Designing a minibinder for a putative phage metallopeptidase

The target is a putative phage metallopeptidase domain-containing protein from Porcincola intestinalis: MSKEPERAYLSDEFSKMGKEIIDGHADLQFITELGLTIGFLTSNKLKKHDGMAVFADCRKVSEFYKQEFVPFDFLITVYQNTCEFAHFTEKEYRILLYHELLHVGAKQNEKTGEVSMFVRPHDVQEFRTIIDQFGIDWATKGIRPSDSVHAGKFVGELYDEGEDTEEKTGEEDQIQA

The starting binder, a 63-residue design, is the first lead: MTLEEKFEYAKAHVDDDEADEFADILWVAYQRAKDPDTRSQLYSFYRRASRKFGLPVAPPDDQ

The target's site includes helical residues F64, Y65, E68 and F69, strand residues A8, Y9, L10, L41 and R59, and loop residues P5, R7, K45, V70, P71 and F72. All structures and binding outcomes here are computed predictions, with no measured affinities behind them. Every change is made in the binder, and each mutant is built from and compared with the current lead.

Problem: W27, in helix 2, rests against target R7 and hydrogen-bonds to the backbone of target A8. Is the W27F mutant predicted to bind less well than the current lead?

Solution: No, it is predicted to bind better and becomes the current lead. F27 keeps the R7 contact without the hydrogen bond, while binder Y9 reaches target F64 and binder R32 reaches target F72. A few other contacts lapse, so the smaller ring may let the binder settle differently.

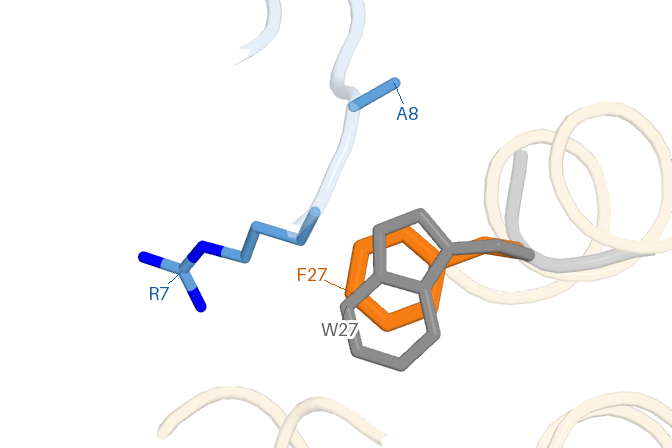
W27F beside target R7 and A8, with the old side chain gray, the new one orange and target residues blue. Dashes in these pictures mark polar contacts in a single prediction; the description keeps to bonds found in a majority of the models.

Problem: V28, in helix 2, nestles among target L10, L41 and V70. Does V28G reduce the predicted affinity?

Solution: Yes, sharply. The binder can no longer be placed reliably. Glycine probably leaves this hydrophobic pocket empty and may weaken the helix.

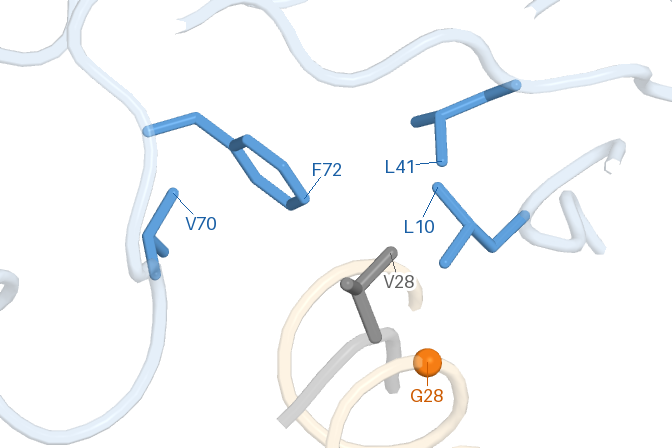
V28G with target L10, L41, V70 and F72.

Problem: L42, in helix 3, touches target F69. Would the L42Y mutant be expected to lose grip?

Solution: No, its predicted grip stays about the same, and L42 is kept. Y42 retains F69 and hydrogen-bonds to the backbone of target E68, to no evident benefit.

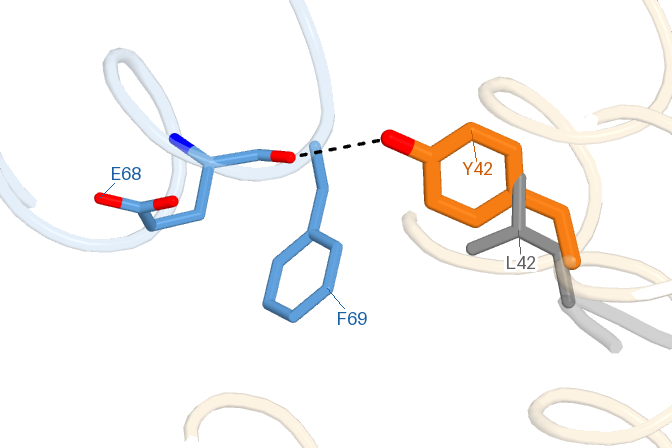
L42Y with target E68 and F69.

Problem: K6, in helix 1, lies against target E68 and forms a salt bridge with it. Is K6A predicted to bind less well?

Solution: No, it is predicted to bind far better and becomes the current lead. A6 touches target E68 and F69, binder L3 and I25 also reach F69, and binder M1 meets target F64. The short side chain probably lets helix 1 close over these rings, outweighing the lost salt bridges here and between binder D61 and target R7.

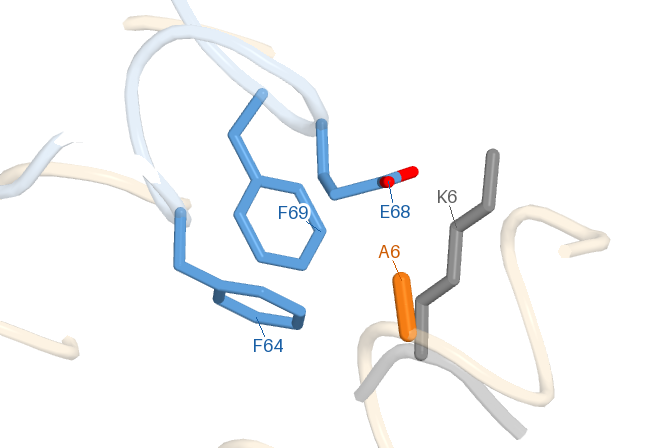
K6A with target F64, E68 and F69.

Problem: Binder Y9, in helix 1, leans on target F64. Does Y9V lower the computed affinity?

Solution: No, it leaves it about as is, and Y9 stays. V9 still meets F64, suggesting that this contact needs no ring.

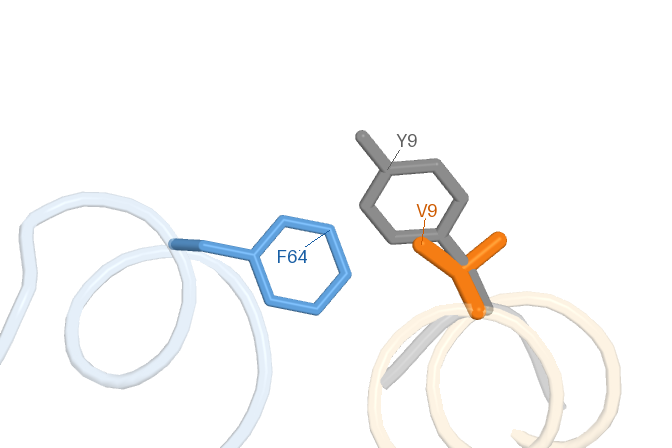
Y9V with target F64.

Problem: L3 in helix 1 and A29 in helix 2 both contact target F69. With L3R and A29I, would the modelled grip loosen?

Solution: Yes, greatly, and no dependable binding position emerges. Arginine brings charge to a hydrophobic patch and isoleucine may crowd it, but their effects cannot be separated.

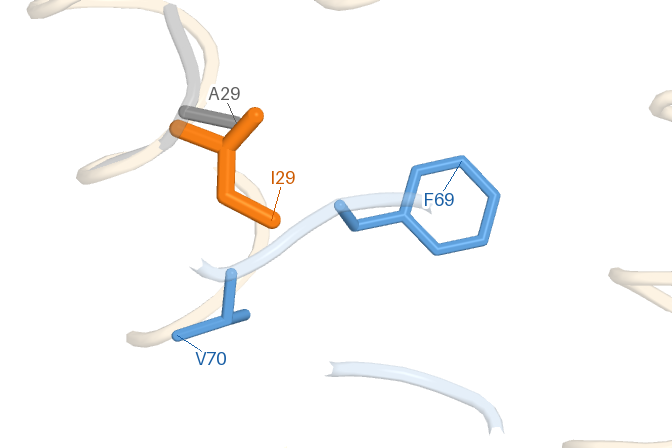
A29I with target F69 and V70.

Problem: L26, in helix 2, also sits against target F69. Is L26A predicted to bind less well?

Solution: Yes, far less well. A26 makes no consistent contact with the target, probably because it is too short to help enclose F69.

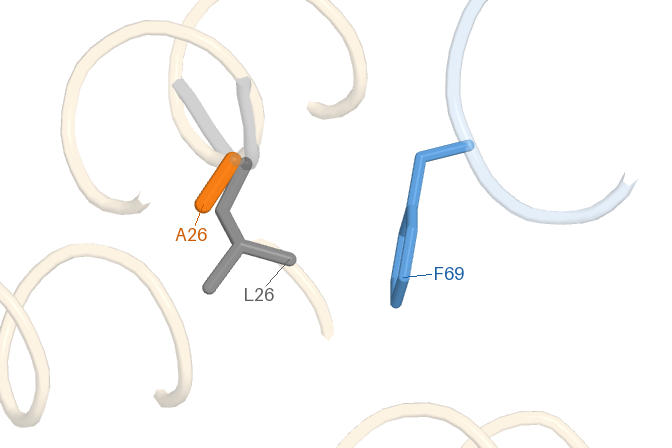
L26A with target F69.

Problem: A10, in helix 1, only grazes target F64, Y65 and F69. Does A10Y reduce the predicted affinity?

Solution: Yes, by a large margin. Y10 makes fuller contact with F64 and Y65, so the contacts do not explain the loss. Its bulk may strain a closely fitted interface.

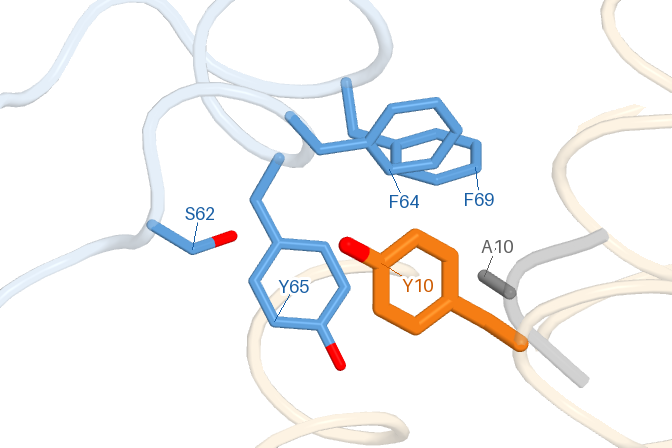
A10Y with target S62, F64, Y65 and F69.

Problem: Q31, in helix 2, touches target Y9 and hydrogen-bonds to the backbone of target L10. Would Q31F be expected to lose grip?

Solution: Yes, its predicted grip loosens. F31 merely brushes L10. A strand edge offers polar backbone groups, which likely suit an amide better than a ring unable to hydrogen-bond.

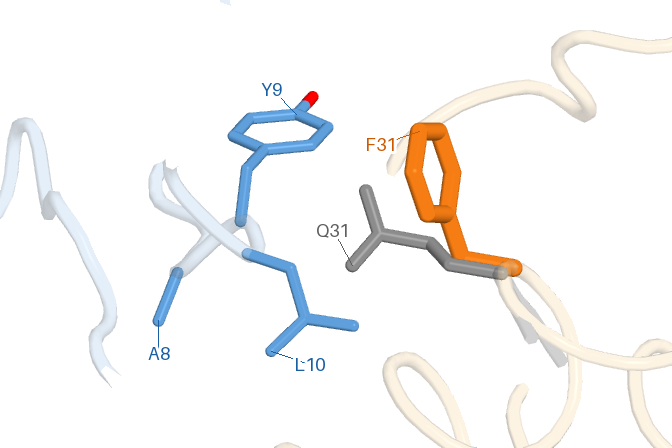
Q31F with target A8, Y9 and L10.

Problem: Binder Y9 contacts target F64. Is the Y9K mutant predicted to bind less well?

Solution: No, about as well, so the current lead stands. K9 keeps the contact, presumably through the hydrocarbon part of its side chain, and binder A10 also meets F64.

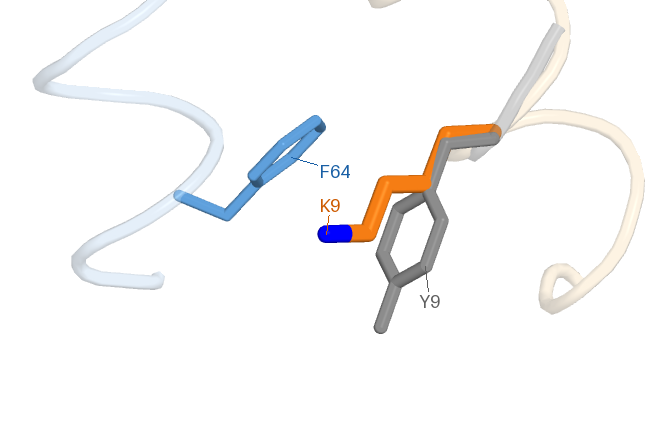
Y9K with target F64.

Problem: Binder V28 sits among target L10, L41 and V70. Does V28Y reduce the computed affinity?

Solution: Yes, severely, leaving the binder's placement uncertain. Tyrosine is probably too large for a pocket that glycine underfills.

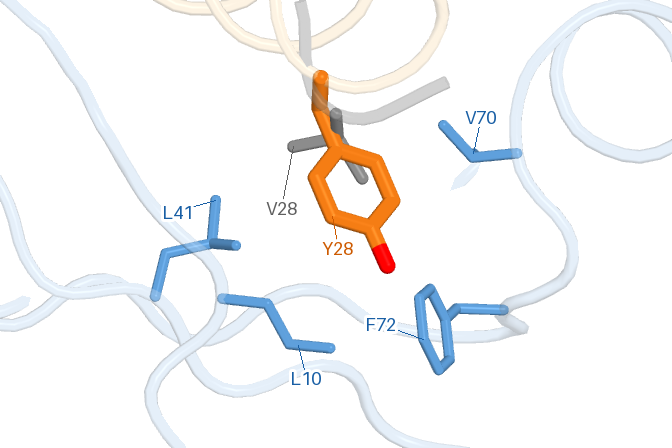
V28Y with target L10, L41, V70 and F72.

Problem: In helix 2, E21 skims target R59, K60 and Y65, while V28 occupies the pocket at target L10, L41 and V70. Would E21L with V28K loosen the predicted grip?

Solution: Yes, greatly, and the complex cannot be modelled reliably. Burying lysine's charge is a plausible cause, given the other V28 results, but neither change is tested alone.

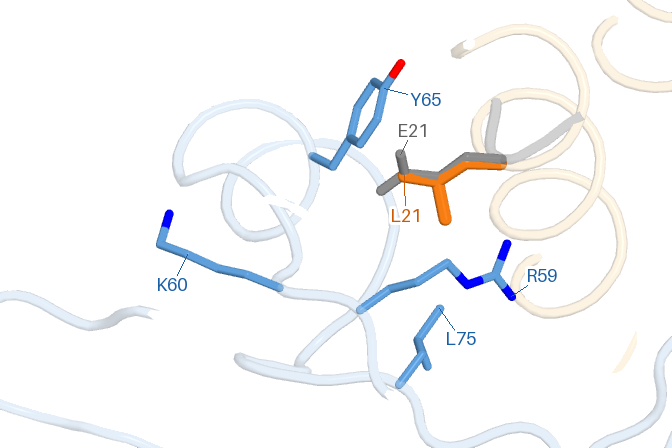
E21L with target R59, K60, Y65 and L75, the mutant overlaid on the earlier design's pose.

Problem: Binder L3 touches target F69, and A58, in the binder's tail loop, touches target R7. Is the mutant with L3Y and A58L predicted to bind less well?

Solution: Yes, less well. Y3 retains F69, and L58 spreads across target P5, R7 and Y9. These broader contacts do not account for the decline.

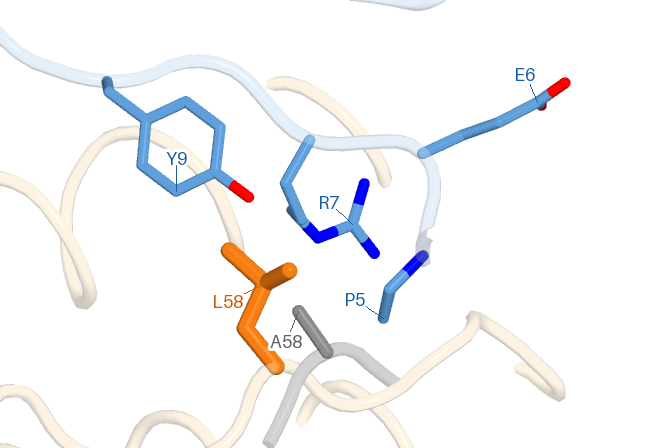
A58L with target P5, E6, R7 and Y9.

Problem: At the same positions, facing target F69 and R7, does L3I with A58L reduce the predicted affinity?

Solution: Yes, it does. I3 keeps F69, and L58 meets target P5 and R7. The shared A58L is a suspect, though both replacements for L3 could also fit poorly.

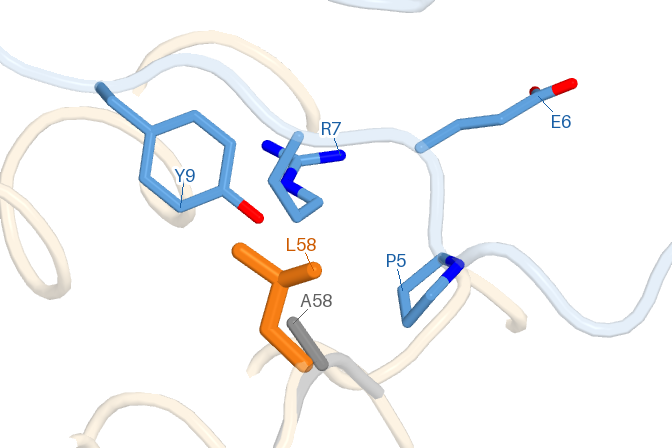
A58L with target P5, E6, R7 and Y9.

Problem: Binder Y9 rests on target F64, and F22, in helix 2, on target Y65. Would Y9L with F22Y be expected to lose grip?

Solution: Yes, its predicted grip is far looser, although both contacts persist. Since position 9 accepts valine and lysine, burial of the new hydroxyl at 22 is the likelier cause, but this remains an inference.

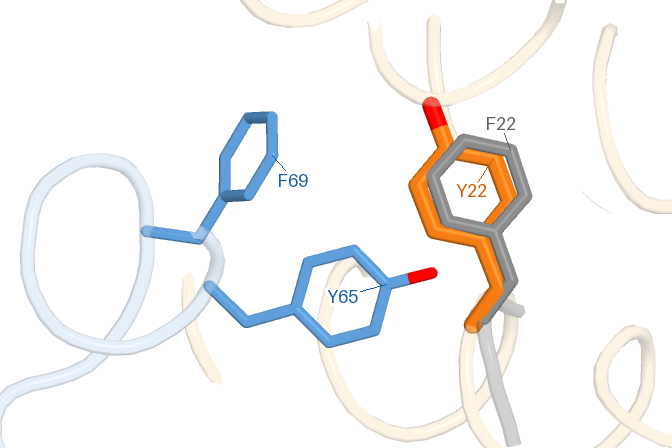
F22Y with target Y65 and F69.

Problem: Binder Y9 lies against target F64. Is Y9D predicted to bind less well?

Solution: Yes, less well, even though D9 still reaches F64. Aspartate offers the ring less hydrocarbon surface than tyrosine, valine or lysine, and it tends to destabilize helices, which may explain the difference.

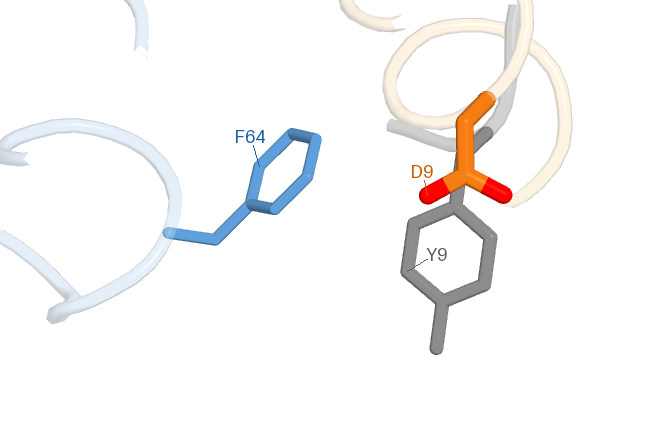
Y9D with target F64.

Problem: In helix 2, D24 forms salt bridges with target K45 and R59, and R32 lies against target L10, P71 and F72. Do D24E and R32D together reduce the predicted affinity?

Solution: No, they raise it, and this mutant becomes the current lead. E24 bridges only to R59, and D32 touches only P71. Binder A10, E21 and V28 gain contact with target F64, Y65 and F72, respectively. Helix 2 may seat more snugly, but neither change can be credited alone.

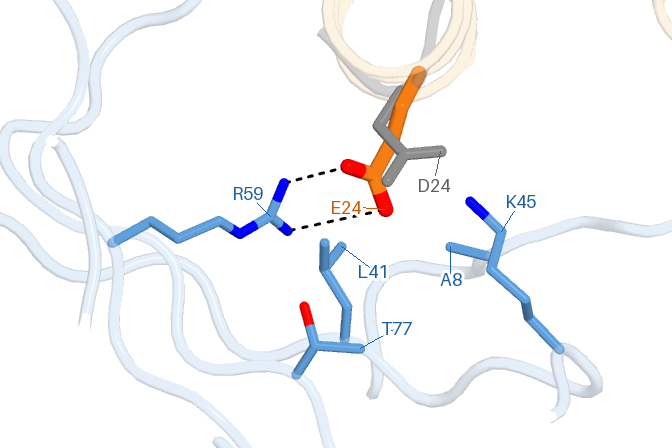
D24E with target A8, L41, K45, R59 and T77.

The best design combines K6A, D24E, W27F and R32D, has a confidently modelled interface, and is predicted to bind far better than the start: MTLEEAFEYAKAHVDDDEADEFAEILFVAYQDAKDPDTRSQLYSFYRRASRKFGLPVAPPDDQ

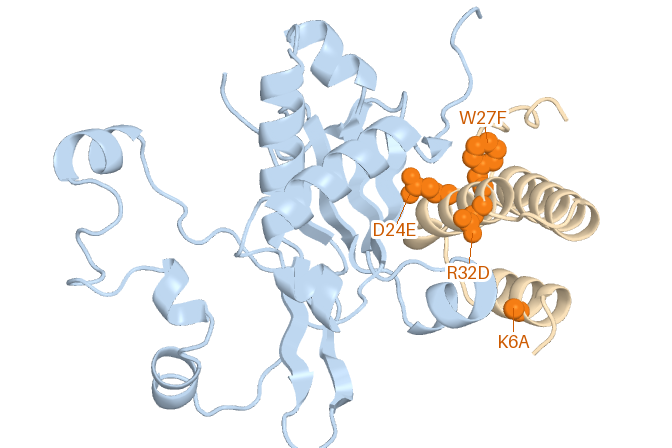
The final complex, with the target pale blue, the binder pale orange and side chains that differ from the start as orange spheres.

The predictions favor a close hydrophobic fit around target F64, Y65 and F69. Binder L3, F22, I25, L26 and A29 line this patch, with alanine preferred over the longer residues tried at 6 and 10. Position 28 favors valine for the pocket of target L10, L41, V70 and F72. Along the target's R7 to L10 stretch, phenylalanine is preferred to tryptophan at binder 27, and a hydrogen-bonding glutamine suits 31. Acidic binder D20 and E24 pair with target K45 and R59, with E24 supported only alongside D32. Binder positions 9 and 42 allow some variation.

The predictions argue against shortening L26, putting a bulky ring at 10, 28 or 31, or using glycine at 28 or aspartate at 9. Paired changes also cast doubt on charge at 3 or 28, a hydroxyl at 22 and more bulk at 29 or 58. Throughout, a well-sized side chain appears to matter more than an extra contact.